# Nanobody mutations at the surface of archaeal Rpo11

The nanobody covered a patch of β-strands, an adjoining helix and a loop on Rpo11, a subunit of archaeal DNA-directed RNA polymerase. All structures and binding changes described here were computational predictions, not laboratory observations.

Target sequence: MELELVEKCGTAVRLKIRGEGHTFCNVLRKKLHEDDRVETAAYSIDHPLLEHPEMYIKVKKGKSPKRALIRAAKKLVEDYEEVQKKMEKALKDRK

Starting nanobody: QVQLQESGGGLVQPGGSLRLSCAASGTSIDNLFMGWYRQAPGKERELVASIDLFGKTSYAESVEGRFTISRDNVKNTLYLQMNSLKPEDTAMYYCRDYSYGSWGQGTQVTVSS

The predicted pose of the binder on its target:
């Protein structure tokens, strides 16, 4: 996965994302929307009018889109660790 | 949560014009990356025009120069101005929100003499 800042306007950024698909982009977009500091997040992959996969993040005035992205990524790691724990328990309870 | 409602479709003669509207609710249209899609019978849904969070517009080659996408922040509405309509533009037209993944229910455009 490679991230490139394509454009910044006020508290909004447009990022190019290489090497990721809908699975990653969709969960990241949803996680970003859970953050009270985020006004909106969007992504487009294989958009016929765009040159590359893109993600958009707009945050509230005085907030950082970069920090919001980092927080969302950290929260996703925590969510997957919880999934792992629950799966290990379920498999252990069954023979 | 975003809800989208299209209107403004209808029957029009070749060379005519229509203006489609997509009323958004649930958030300000300033926070939406949006587009117009169309689907003719038996074909896949195709992107016609889009407008991103920065106001940058993009158009499918088949409609460039004839169609104009725009938005009105006061009315919270996305527009598609369609000029010089052709029979090939006959389709169900949908608005799409890329921020929350919402679709409208569509409005029919029929171009026939």

Both chains are numbered sequentially, without an antibody numbering scheme, and residues belong to the nanobody unless assigned to the target. Initially, CDR1 and CDR2 lay against the strands, CDR3 reached the helix, and framework residue Leu47 rested on the loop. Each trial mutated the best design so far, called the parent, and was compared with it.

## Ser99Lys

Ser99Lys in CDR3 sharply lowered predicted affinity. Serine had hydrogen-bonded to target Thr40, whereas the variant could not be placed reliably. A long, positive side chain may have suited this site poorly.

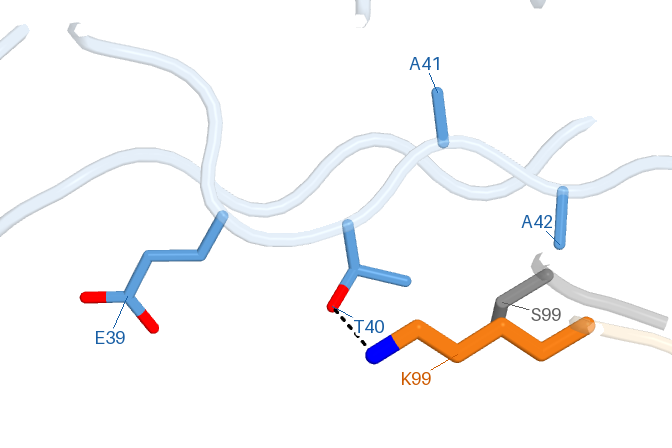
Ser99Lys, with the old side chain gray, the new one orange, and target Glu39, Thr40, Ala41 and Ala42 blue. In every panel, a dashed line is a polar contact in that particular model; the discussion ignores those that don't recur across predictions.

## Tyr98Trp

The CDR3 mutant Tyr98Trp underperformed the parent in silico. Tyr98 had made a backbone hydrogen bond to target Arg29. With tryptophan the binding geometry was uncertain, perhaps because the larger ring was harder to accommodate.

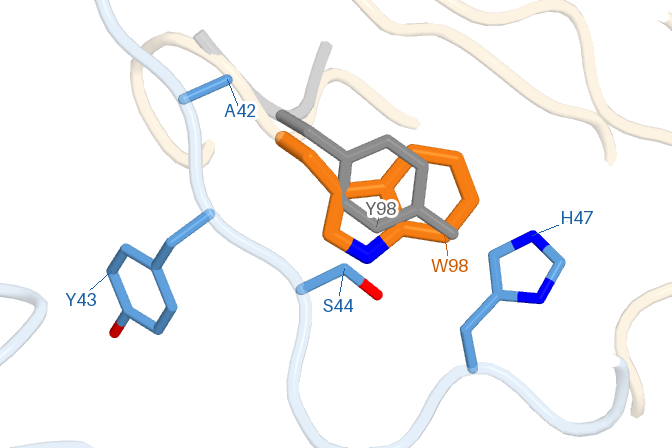
Tyr98Trp beside target Ala42, Tyr43, Ser44 and His47.

## Ser50Glu and Ser99Asp

Predicted affinity fell steeply with Ser50Glu and Ser99Asp. Ser50 in CDR2 had grazed target His47, and Ser99 had bonded to target Thr40. No dependable complex emerged, possibly reflecting the cost of burying either new carboxylate.

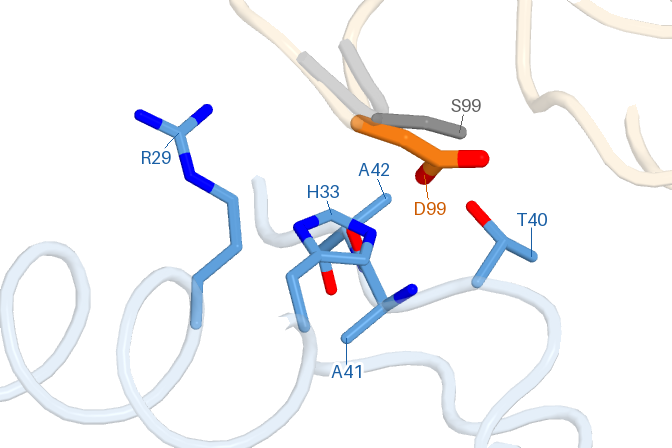
Ser99Asp overlaid on the parent's pose, with target Arg29, His33 and Thr40.

## Phe33Tyr and Ser58Tyr

Together, Phe33Tyr and Ser58Tyr raised predicted affinity, and both were carried forward. In CDR1, Tyr33 retained phenylalanine's contacts with target Ala42, Ser44 and Tyr56. In CDR2, Ser58 had touched only target Leu49, while Tyr58 also covered target His47 and Pro48.

Elsewhere, Asp52 gained a hydrogen bond to target Tyr56, Lys56 formed a salt bridge with target Glu7, and Phe54 lost contact with target Lys8. Broader coverage of the loop plausibly helped, although the trial did not separate the mutations.

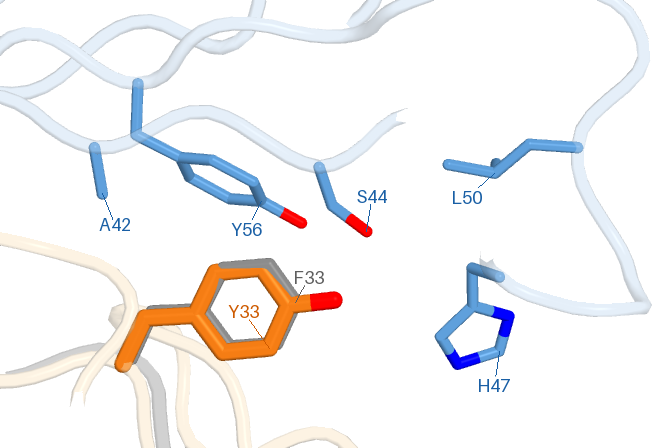
Phe33Tyr with target Ala42, Ser44 and Tyr56.

## Phe54Leu

Phe54Leu in CDR2 underperformed by a wide margin in silico. The phenyl ring had spread across target Glu7, Cys9, Ala12, Val13 and Arg14, of which leucine reached only Glu7. This strand surface appeared to need a broad, flat partner.

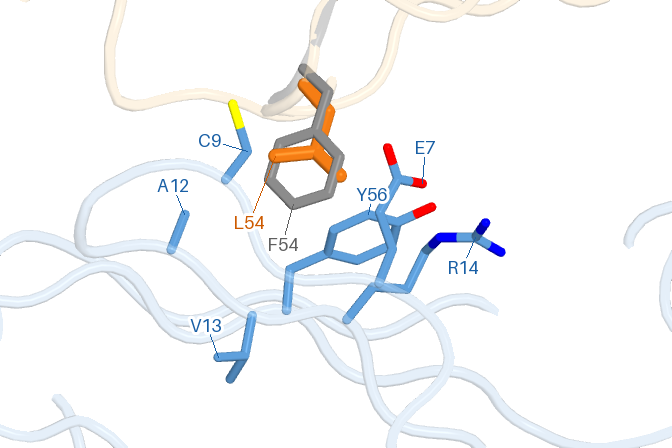
Phe54Leu against target Glu7, Cys9, Ala12, Val13 and Arg14.

## Ser99Asn

Predicted affinity rose with Ser99Asn, which joined the parent. Asparagine preserved the hydrogen bond to target Thr40, added a backbone hydrogen bond to target Arg29, and settled against target Ala41 and Ala42. Neighboring Tyr98 gained a backbone-to-backbone bond with target Tyr43, while Asn31 lost its backbone bond to target Thr40. The short, neutral amide probably filled the site more fully while remaining a good polar partner.

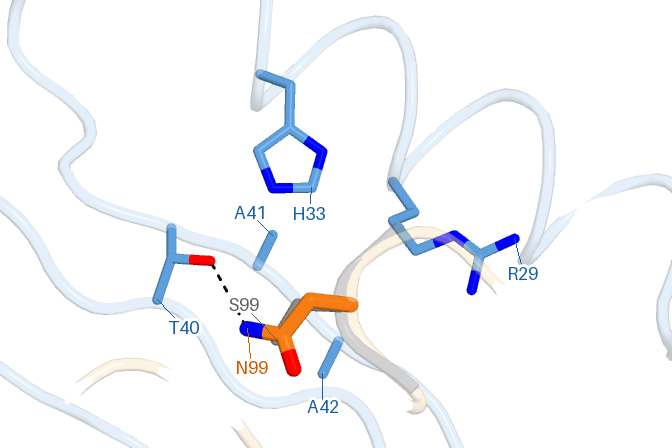
Ser99Asn among target Arg29, Thr40, Ala41 and Ala42.

## Phe54Ile and Tyr100Asn

Combining Phe54Ile with Tyr100Asn caused a large fall in predicted affinity. The pair removed one ring from the strands around target Cys9 and another, in CDR3, from helical target His33. The variant had no well-defined placement, and either loss could have been responsible.

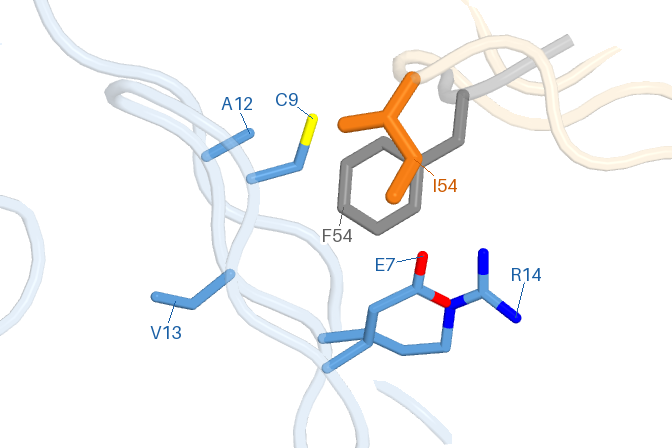
Phe54Ile with target Glu7, Cys9, Ala12, Val13 and Arg14.

## Tyr58Thr and Asn99Gln

The variant bearing Tyr58Thr and Asn99Gln greatly underperformed in silico. Thr58 gave up tyrosine's hold on the target loop. The longer Gln99 still bonded to target Arg29 and Thr40, but reached target His33 and Glu39 instead of the two alanines. Tyr98 lost both backbone bonds, although Asn31 regained its own. Lost loop packing, a shifted CDR3 or both may have contributed.

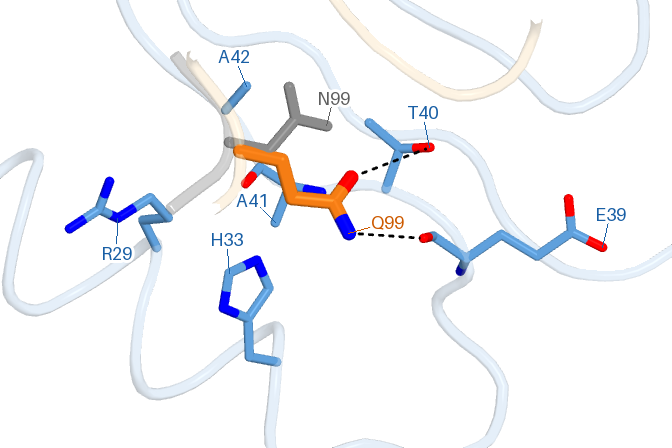
Asn99Gln with target Arg29, His33, Glu39 and Thr40.

## Phe54Leu with Asn99 present

Repeated in the parent containing Asn99, Phe54Leu again lowered predicted affinity sharply. Leucine touched target Glu7 and Tyr56 but abandoned the rest of the ring's patch, suggesting that hydrophobicity alone was insufficient.

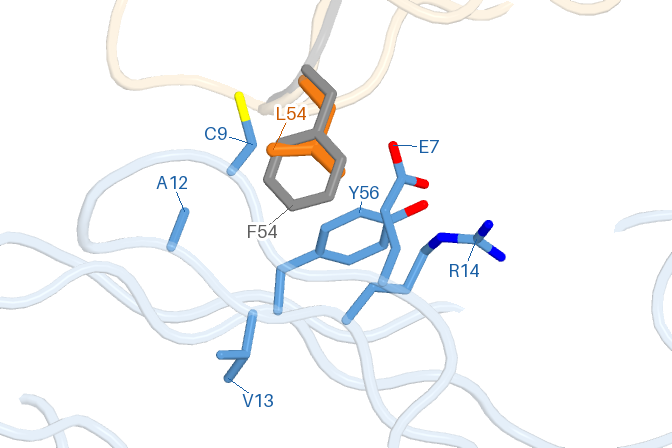
Phe54Leu near target Glu7, Cys9, Arg14 and Tyr56.

## Tyr98Phe

With Tyr98Phe, predicted affinity fell. Phenylalanine kept the backbone hydrogen bonds to target Arg29 and Tyr43, so the contacts did not explain the cost of removing the hydroxyl.

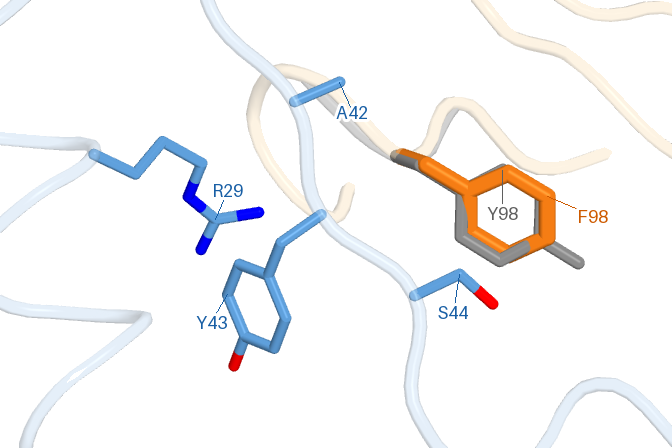
Tyr98Phe beside target Arg29, Ala42, Tyr43 and Ser44.

## Ile29Val and Gly101Asp

Ile29Val with Gly101Asp outperformed the parent in silico, and both mutations were retained. Neither residue at CDR1 position 29 contacted the target consistently. In CDR3, glycine had only brushed target Arg29, whereas aspartate formed a salt bridge with it. That charge pairing offered a likely explanation, though an indirect effect of Val29 remained possible.

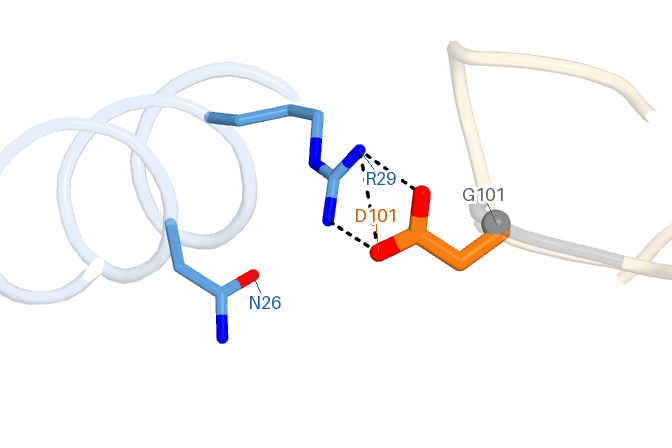
Gly101Asp with target Asn26 and Arg29.

## Tyr100Thr

Tyr100Thr brought a steep drop in predicted affinity. Tyrosine had rested against target His33, which threonine scarcely reached. Asn99 gained hydrogen bonds to that histidine but lost its bond to target Thr40 and its contact with target Ala41. The ring may therefore have both covered the helix and positioned its neighbor.

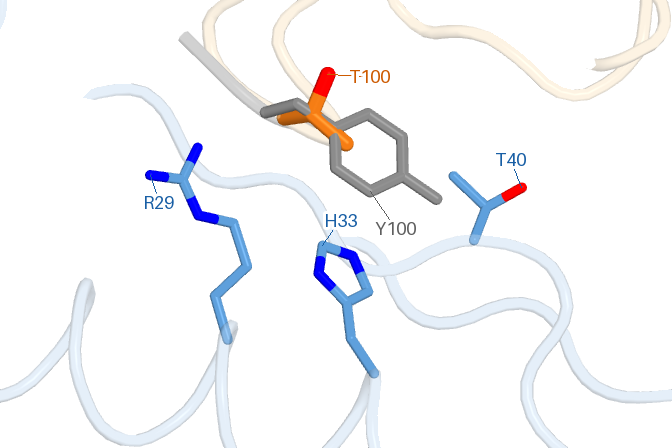
Tyr100Thr near target Arg29, His33 and Thr40.

## Tyr98Asn and Asp101Tyr

Tyr98Asn plus Asp101Tyr left predicted affinity about level, and the parent was kept. Both positions lost their bonds to target Arg29, including the salt bridge. Each added a hydrogen bond to the backbone of target Tyr43, and Tyr101 also lay against that residue. These gains, along with a salt bridge from Lys56 to target Glu7, may have offset the losses.

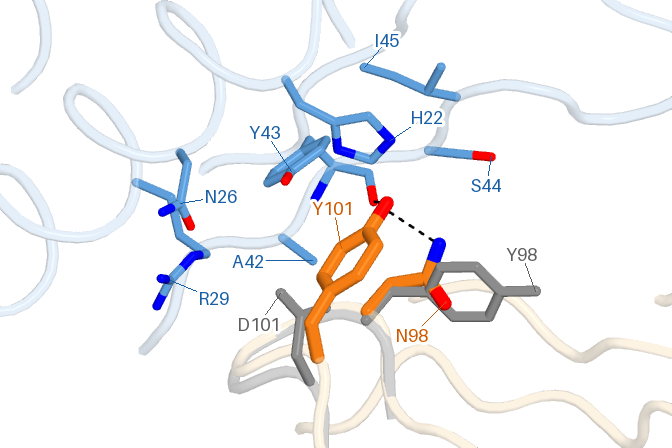
Tyr98Asn and Asp101Tyr with target Arg29, Tyr43 and Ser44.

## Phe54Asn and Lys56Gln

Phe54Asn paired with Lys56Gln underperformed heavily in silico. Asn54 exchanged the ring's broad packing for a hydrogen bond to target Glu7. Gln56 removed a positive charge from beside target Arg14, but any relief of repulsion was apparently outweighed.

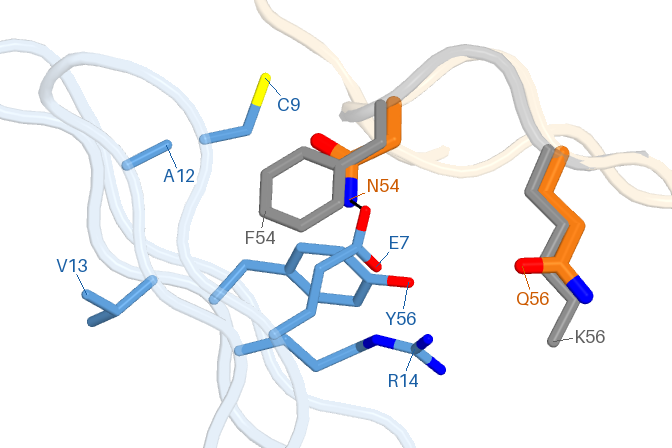
Phe54Asn and Lys56Gln with target Glu7, Cys9 and Arg14.

## Tyr33His and Phe54Glu

Tyr33His and Phe54Glu sent predicted affinity far below the parent's. Both original rings had lain on the target's strands, and no trustworthy arrangement was found without them. Histidine offered less nonpolar surface, and glutamate may have been repelled by target Glu7.

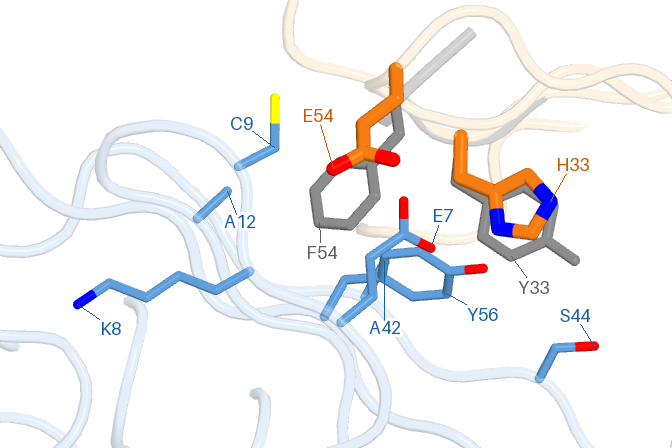
Tyr33His and Phe54Glu overlaid on the parent's pose, with target Glu7, Cys9, Ala42 and Tyr56.

## Leu53Phe and Asn99Val

Predicted affinity fell greatly with Leu53Phe and Asn99Val. Leu53 in CDR2 had contacted target Tyr56, and Asn99 had bonded to target Thr40. The variant's placement was unresolved; added bulk at position 53 or lost side-chain hydrogen bonding at 99 could have been the cause.

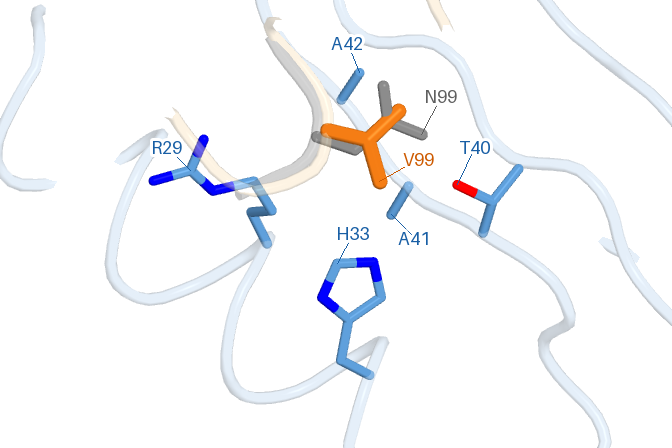
Asn99Val among target Arg29, Thr40, Ala41 and Ala42.

## Tyr33Phe and Thr57Ile

Tyr33Phe with Thr57Ile roughly matched the parent in silico and was not adopted. Phe33 kept tyrosine's packing partners, while Ile57 in CDR2 skimmed target Leu49 where threonine had made no lasting contact. This suggested, without proving, that the earlier gain from two tyrosines owed more to Tyr58.

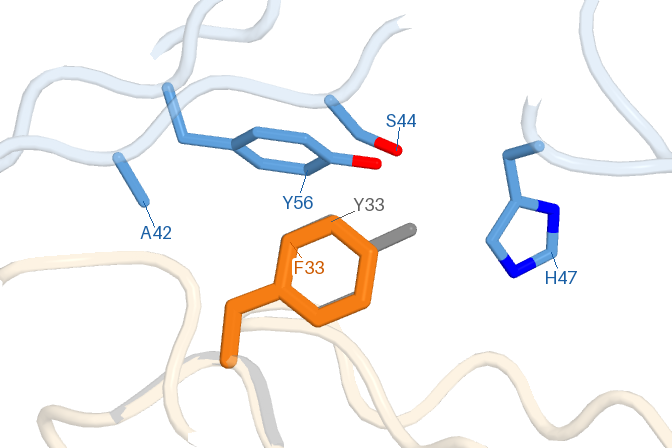
Tyr33Phe beside target Ala42, Ser44, His47 and Tyr56.

## The design with Ile29Val, Phe33Tyr, Ser58Tyr, Ser99Asn and Gly101Asp

The best design carried these five mutations. It far outperformed the starting nanobody in silico, and its interface was predicted with confidence.

Final nanobody: QVQLQESGGGLVQPGGSLRLSCAASGTSVDNLYMGWYRQAPGKERELVASIDLFGKTYYAESVEGRFTISRDNVKNTLYLQMNSLKPEDTAMYYCRDYNYDSWGQGTQVTVSS

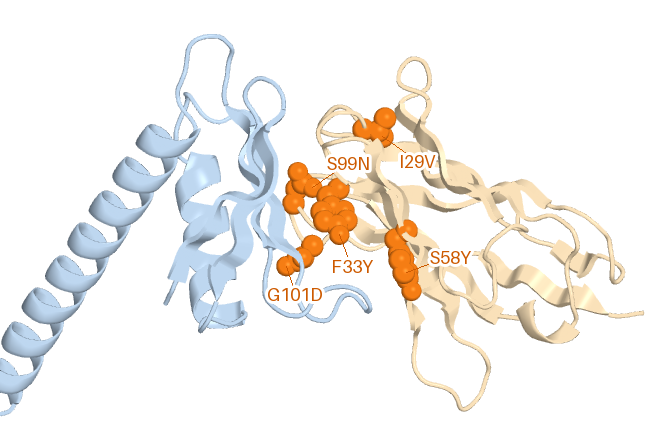
The final complex, with Rpo11 pale blue, the nanobody pale orange and the mutated side chains as orange spheres.

The predictions favored aromatic coverage across the site: Phe54 on the strands around target Cys9, tyrosine or phenylalanine at position 33 beside target Tyr56, Tyr58 along the target loop, and Tyr100 against target His33. Single mutations supported Phe54 and Tyr100 most directly.

In CDR3, they also favored a compact, neutral asparagine at 99 bonded to target Thr40, and tyrosine over phenylalanine or tryptophan at 98. Aspartate at 101 complemented target Arg29, although its contribution was never isolated and Asn98 with Tyr101 served about equally well. The changes to avoid, according to the predictions, were aliphatic or polar replacements for Phe54, small residues at 58 or 100, and long, charged or nonpolar side chains at 99, though several of these were tested only in pairs.